The starting design is a 64-residue minibinder set against the tRNA lysidine(34) synthetase TilS from an unclassified Microbulbifer. The target sequence may represent just one domain of the enzyme.

Target: MTHAAEDAQLEVNMGGRVVRRFRNRLYLTPELAPIANNSDKSWHWDGRSNLTLPAGGILRPLSDWPVGDYRVCYRKGGERAHPVNRSRSQTLKKLLQEWALEPWLRDRVPLVFLGDDLVAVAGLFSCKAGCAIPDEPPGWRFFD

Starting design: LKFKDPMLAEAYNSKGEKLAEVSDVYSIEIDKSGDATLIYIDSDGKTRAHTVAKDNNVYVRKEQ

Backbone model:
């Protein structure tokens, strides 16, 4: 009997360092902060400052990112996005798989909203929006 | 951790700054404190060691 998934999400803790595997790479990371404390929270972002995030990493603006009243949060499930280079929208779950974001980062990647519109998934892609959002997303990685 | 093939290891700190890139890694030893020591063969054919502190990330992949 094959249980799908055990080979896809190796996590071995060795002295407080976690050995992980994804797509022919090994990752030796620190233990990551629990996500549950952040699932309902959001943060204001002006598009110009570095924003340190509680689940890890820093949101780094591009020099041409427009000033605005953005809301930054983590995914909760069920989000959809329309990347600028795609013909249609897709679920965020599928998009994160397509962009090959490491599974342990998928609940830690910053989602950038302007009003109710998801305008960027930091570090991965900008979204088509009714406003002038650059095609290049703001920078992020868990330890970037 | 022991590898059959030579590996490329990259180390990054918590700010995402690259600390090291080490090729020809054939083993990684992780001690009880969580520090990771990359065991590699240098350009002179000598075995060398590079230690990456617990709080830093190491990414390991096969060399091309």
């Amino acid at each position: 009997m094959t249980h799908a998934a055990e080979d896809a999400q190796l996590e071995v803790n060795m002295g407080g360092r976690v050995v992980r595997r994804f797509r022919n790479r090994l990752y030796l990371t620190p233990e990551l902060a629990p996500i549950a404390n952040n699932s309902d929270k959001s943060w204001h972002w002006d598009g110009r400052s570095n924003l340190t995030l509680p689940a890890g990493g820093i949101l780094r603006p591009l020099s041409d990112w427009p000033v605005g009243d953005y809301r930054v949060c983590y995914r909760k499930g069920g989000e959809r996005a329309h990347p600028v280079n795609r013909s249609r929208s897709q679920t965020l779950k599928k998009l994160l798989q397509e962009w090959a974001l490491e599974p342990w980062l998928r609940d830690r990647v910053p989602l950038v909203f302007l009003g109710d519109d998801l305008v960027a998934v930091a570090g991965l892609f900008s979204c088509k929006a009714g406003c002038a959002i650059p095609d290049e997303p703001p920078g992020w990685r868990f330890f970037d | 951790l022991k590898f059959k093939d030579p590996m490329l290891a990259e180390a990054y700190n918590s700010k995402g700054e690259k600390l090291a890139e080490v090729s020809d890694v054939y083993s990684i030893e992780i001690d009880k404190s969580g520090d990771a020591t990359l065991i590699y063969i240098d350009s002179d054919g000598k075995t060398r060691a590079h230690t990456v502190a617990k709080d830093n990330n190491v990414y390991v992949r096969k060399e091309q």

All structures and outcomes here are computed, so any verdict on binding is a prediction from a modelled interface, not a measurement.

The binder lays its fifth strand alongside a target strand, with V58 and V60 making backbone hydrogen bonds to target L28 and L26. Binder F3 packs on L26, and I30 on target M14 and L28. Several binder backbone groups hydrogen-bond to target R17, while the loop residues K15 and G16 reach target R60 and R141. Each candidate is compared with the parent, the best design so far. Replacements are always in the binder.

We begin with I30->E, in the second strand, and predicted binding is weaker. Isoleucine rests against target M14 and L28, whereas the glutamate variant has no reliable pose. The likely cause is the cost of burying a charge against two hydrophobic side chains.

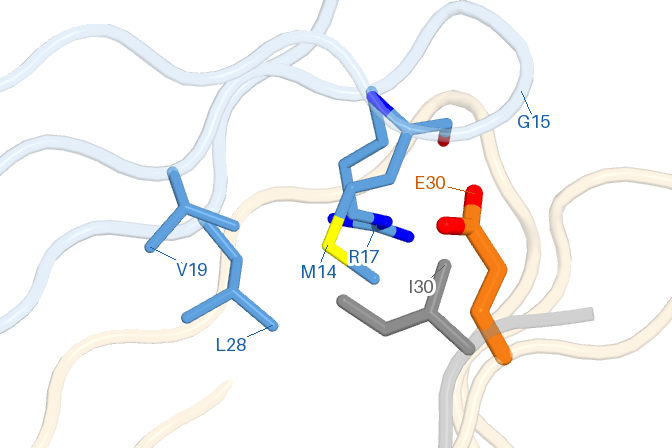
I30->E laid onto the parent's pose near target M14, R17 and L28, with the old side chain gray, the new one orange and target residues blue. Throughout, dashed lines are the polar contacts of just the one model drawn; the text goes by what most predictions agree on, which may be fewer bonds.

The next candidate combines D55->P, Y59->R and R61->H, and it ranks lower. In the parent, loop residue D55 only grazes target R17 and P30, while in the fifth strand Y59 packs on target Y27 and R61 on R25. The model cannot place the variant with confidence, and we cannot tell which replacement is responsible.

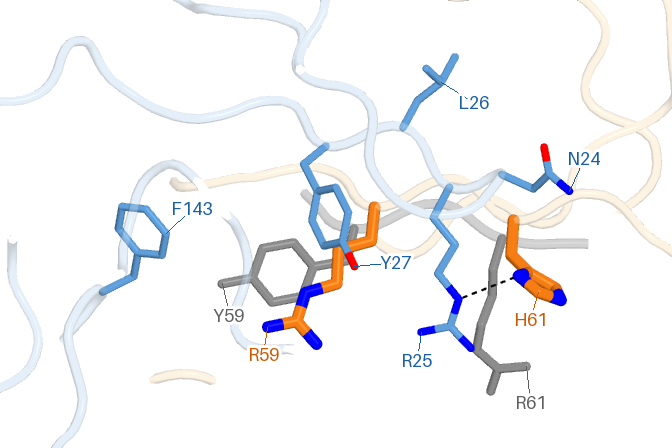
Y59->R and R61->H near target R25, Y27 and F143.

With D31->A and A36->E, the modelled interface deteriorates. D31, in the second strand, hardly meets target G15, and A36, in the third, packs on target R17. Glutamate might seem a natural partner for arginine, but no dependable pose emerges. One possibility is that it is too long for the space alanine fills.

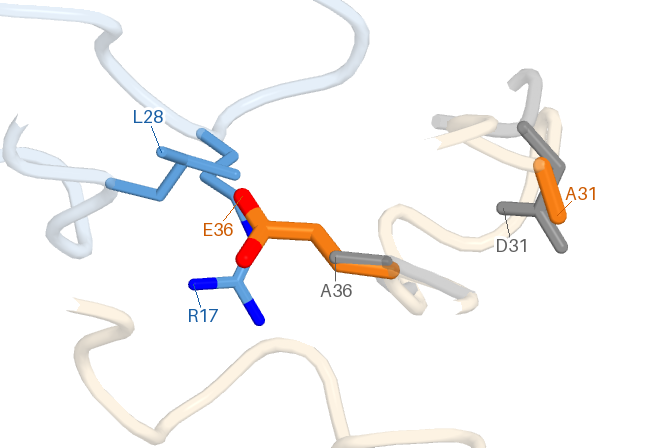
A36->E and D31->A laid onto the parent's pose near target R17 and L28.

Pairing I30->Y with V60->I gives a candidate less likely to bind, by the model. Both side chains grow, one on the target's M14 and L28 patch and the other where the backbone pairs with target L26. The pose becomes uncertain, possibly through crowding at either site.

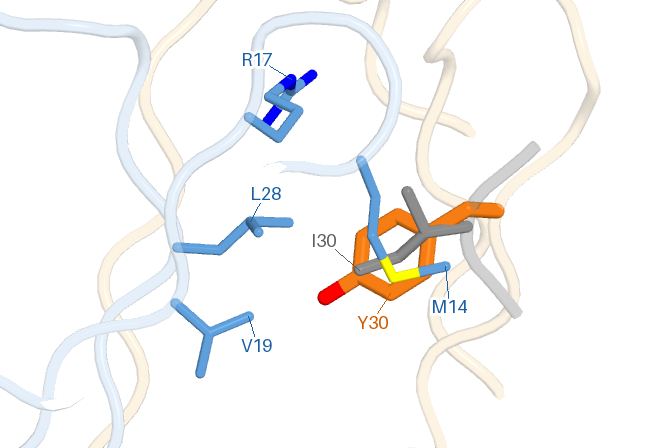
I30->Y near target M14, R17 and L28.

A36->V and A53->V together weaken predicted binding. Both alanines adjoin target R17: A36 packs on it, and A53, in the fourth strand, hydrogen-bonds to it through the backbone. Branched valines may leave the arginine too little room, though there is no trustworthy pose to confirm this.

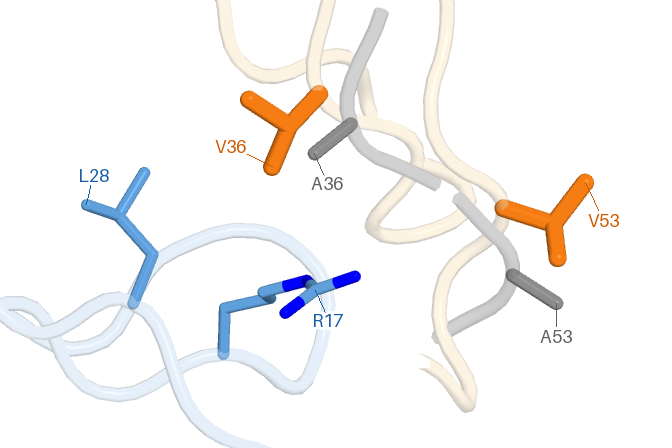
A36->V and A53->V near target R17 and L28.

The loop replacements K15->R and K54->D rank below the parent. The two lysines use their backbones to bond with target R60 and R17, respectively. Such bonds need no particular side chain, so the old contacts do not explain why the model loses its confidence in the pose.

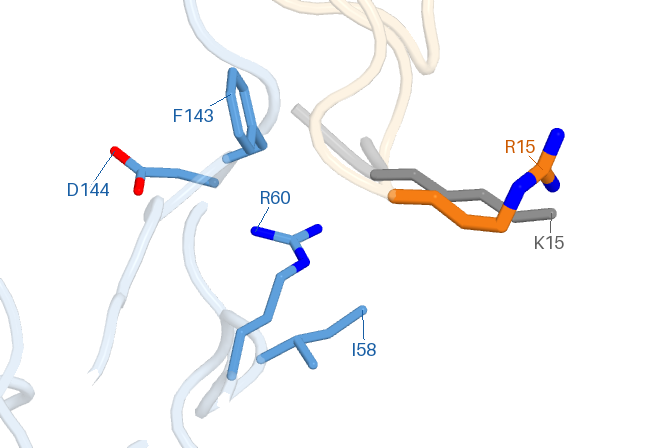
K15->R near target I58, R60, F143 and D144.

Under G34->H alone, the modelled interface deteriorates. This third-strand glycine pairs backbone to backbone with target G15 and also bonds to target R17. The histidine variant finds no convincing placement. Glycine permits close approach and unusual backbone angles, and either could matter here.

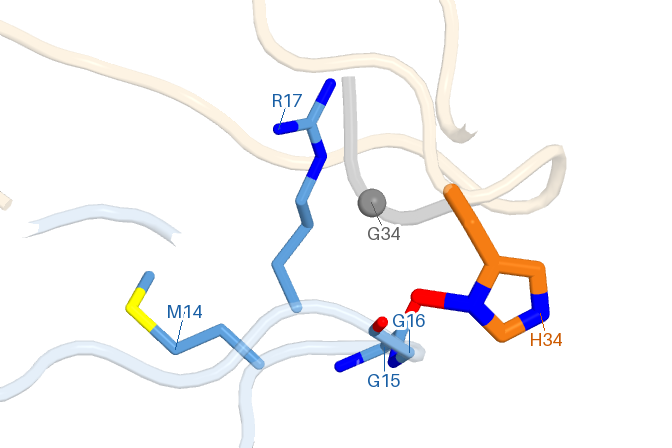
G34->H near target M14, G15 and R17.

F3->L with N57->L also ranks lower. Loop residue F3 packs on target L26, and N57, in the fifth strand, lies loosely among target R17, L28, T29, P30 and F143. The variant's pose is unresolved. Leucine may cover L26 less well than a ring, or suit position 57 poorly. The starting design is still the parent.

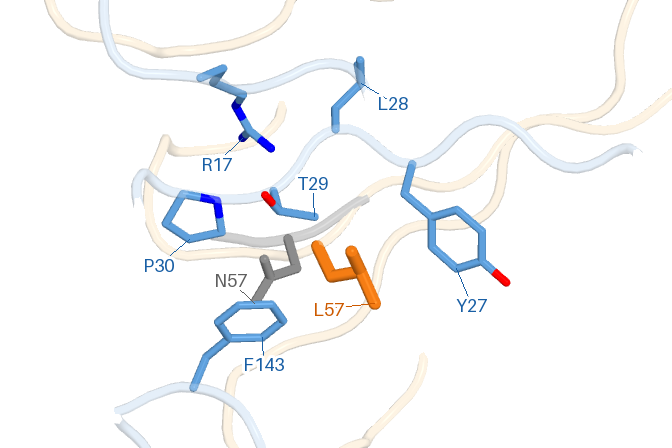
N57->L near target R17, T29, P30 and F143.

For K15->L with V58->I, predicted binding is stronger. Position 15 gives up its backbone bond and now only brushes target R60. I58 keeps both the strand pairing and the packing with target L28, and binder L1 now packs on L28 too. A slightly fuller hydrophobic contact could help, as could removing a positive charge near R60. Both replacements pass into the new parent.

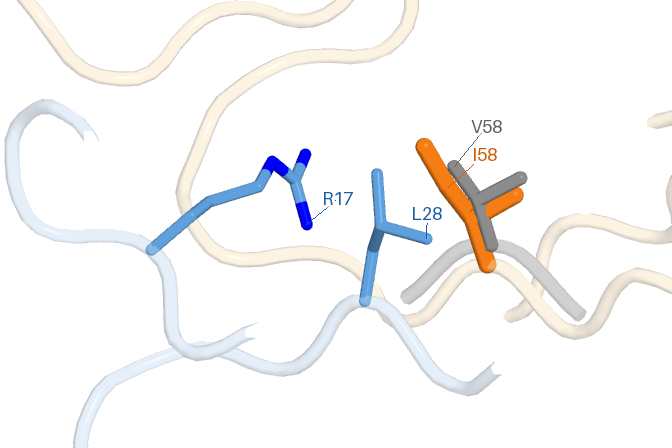
V58->I near target R17 and L28.

Three consecutive loop replacements, L15->W, G16->E and E17->W, make the modelled interface deteriorate sharply. In the parent, L15 and G16 lightly touch target R60 and F143, and E17 has no consistent partner. No credible pose survives. Two large rings and the loss of a glycine may distort the loop, so sparse contacts do not guarantee freedom to change. The parent stays.

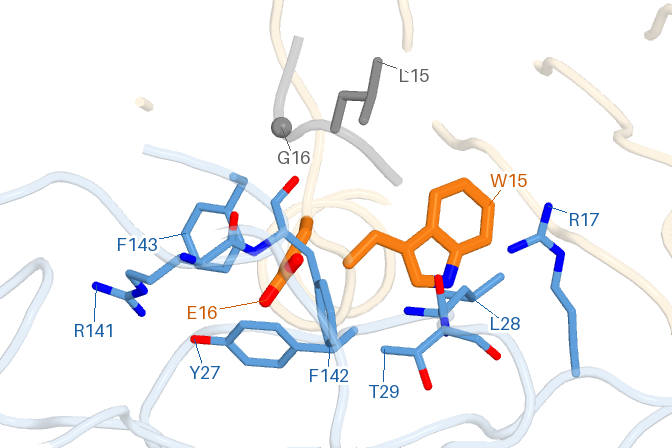
L15->W and G16->E laid onto the parent's pose near target R141, F142 and F143.

The single replacement V60->A ranks higher and is carried forward. Alanine makes the same backbone pairing with target L26 as valine, so the contacts offer no direct explanation. A smaller side chain may let the strands settle together more easily, which would also fit the lower rank of the candidate containing V60->I.

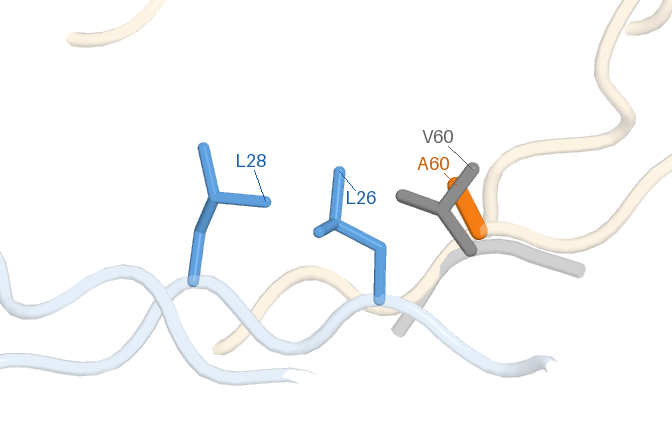
V60->A near target L26 and L28.

Introducing L15->R and I58->F leaves the binder far less likely to bind, by the model. In this parent, L15 has a backbone bond to target R60, and I58 pairs with and packs on target L28. The variant cannot be placed reliably. Arginine may be repelled by R60, consistent with the earlier candidate containing K15->R, or phenylalanine may overfill the space beside L28. Neither is kept.

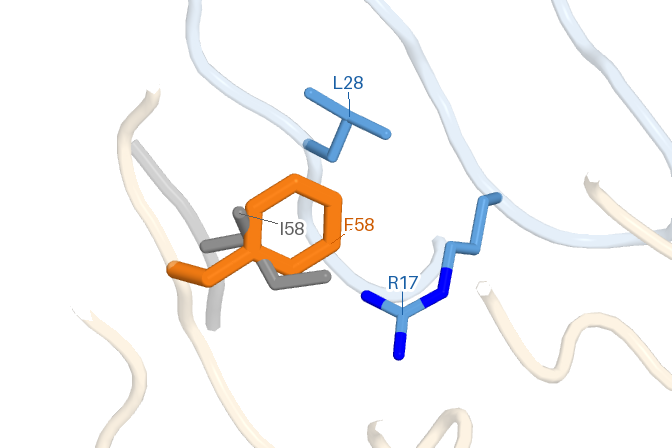
I58->F laid onto the parent's pose near target R17 and L28.

With N57->T and Y59->R, both in the fifth strand, the modelled interface improves. Threonine, a good strand former, retains the packing N57 has on target F143 in this parent and adds target T29. R59 keeps tyrosine's contact with target Y27, loses F143 and packs on target R25 despite their like charges. Y59->R appeared earlier in a lower-ranked candidate, so its effect may depend on its company. The pair joins the parent.

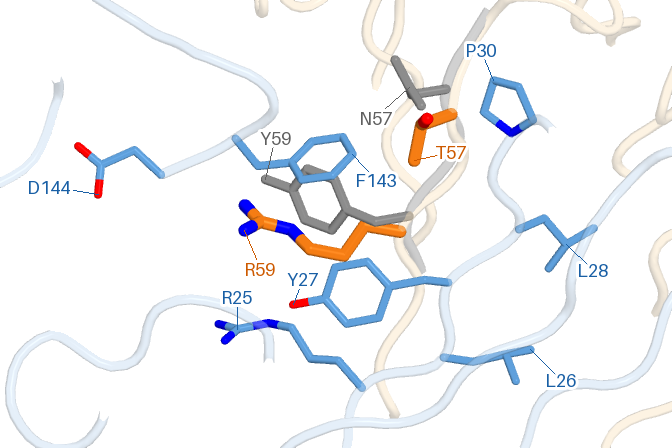
Y59->R and N57->T near target R25, Y27 and F143.

After S14->A, predicted binding is much weaker. This loop serine makes only glancing contact with target F142, yet without its hydroxyl the model has no firm pose. That contact does not account for so large a drop, and the hydroxyl may instead help shape the binder's own loop. Serine stays.

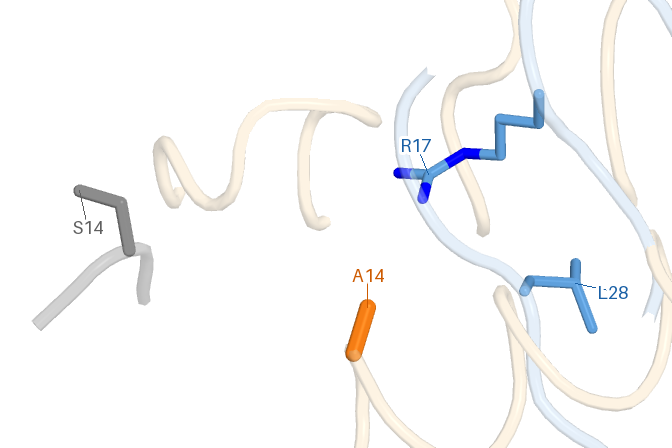
S14->A laid onto the parent's pose, with target R17 and L28 drawn.

The candidate with Y12->F, D55->V and N56->D ranks above the parent and takes its place. In the first strand, F12 packs on target F143 as tyrosine did. Position 55 goes from skimming target P30 to a backbone bond with target R17. D56 keeps asparagine's backbone bond to R17 and adds packing on P30, and its negative charge may suit the arginine.

The surroundings shift as well. Binder I30 moves from target M14 to R17, and D31 gains a backbone bond to R17, while G34 loses its bond and A36 its packing there. The bond from L15 to target R60 is present again. No single replacement can be credited.

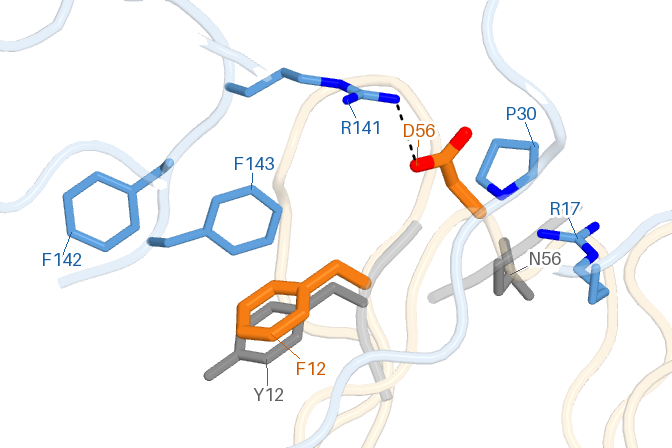
N56->D and Y12->F near target R17, P30 and F143.

With E10->R and R61->E, the modelled interface improves greatly. In the first strand, E10 sat near the likewise negative target D144, whereas R10 has no lasting target contact. In the fifth, R61 faced the positive target R25, whereas E61 packs on it and forms a salt bridge. Relief of two repulsions plausibly explains the gain, though their shares are unknown.

Binder S14 and G16 also gain backbone pairing with target G57 and F142, and F12 shifts from target F143 to F142. The bonds from L15 to target R60 and from D31 to target R17 disappear. Both replacements are kept.

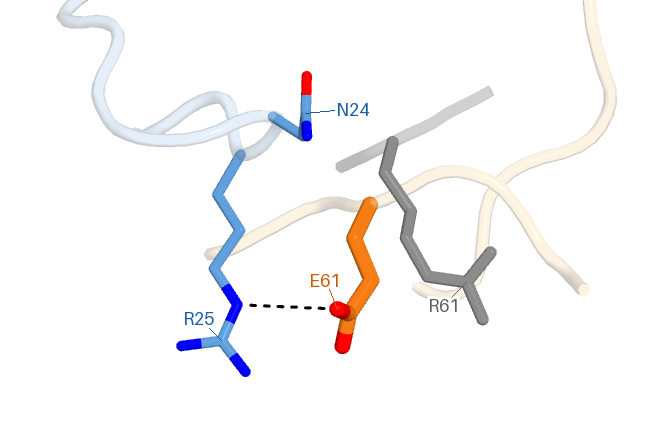
R61->E near target N24 and R25.

This candidate is the best overall, ranking far above the start with a confidently predicted interface. It carries E10->R, Y12->F, K15->L, D55->V, N56->D, N57->T, V58->I, Y59->R, V60->A and R61->E.

Final design: LKFKDPMLARAFNSLGEKLAEVSDVYSIEIDKSGDATLIYIDSDGKTRAHTVAKVDTIRAEKEQ

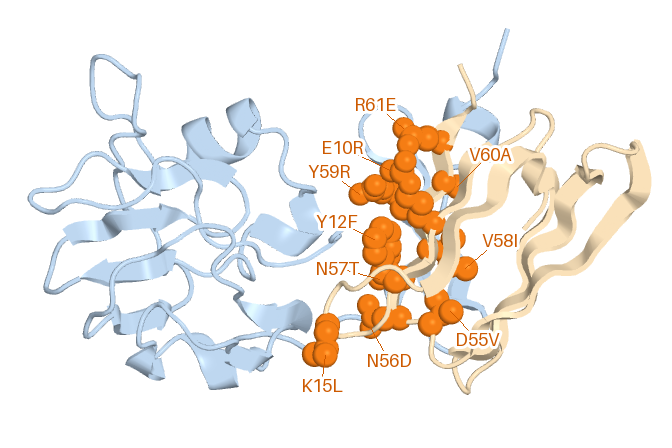
The whole final complex, with the target pale blue, the binder pale orange and side chains that differ from the start as orange spheres.

For this target, the predictions favor a binder strand paired with target L26 and L28, with a medium-sized aliphatic side chain at binder 58 and a small one at 60. Binder L1, F3 and I28 add hydrophobic cover over those leucines. Along the same strand, the favored design has T57, R59 packed on target Y27 and R25, and an acid at 61 to meet R25. Target R17 takes backbone bonds from binder 55 and 56 and packing from I30.

A second anchor comes from the backbone of binder S14, G16 and K18 pairing with target G57, F142 and F143, supported by F12 on target F142 and L15 on target I58. Single replacements argue for keeping serine at binder 14, isoleucine at 30 and glycine at 34. More tentatively, since the evidence comes from combined replacements, the predictions disfavor extra bulk at 36, 53 and 58, arginine or large rings around 15, and an acid at 10 or a base at 61 facing target D144 and R25.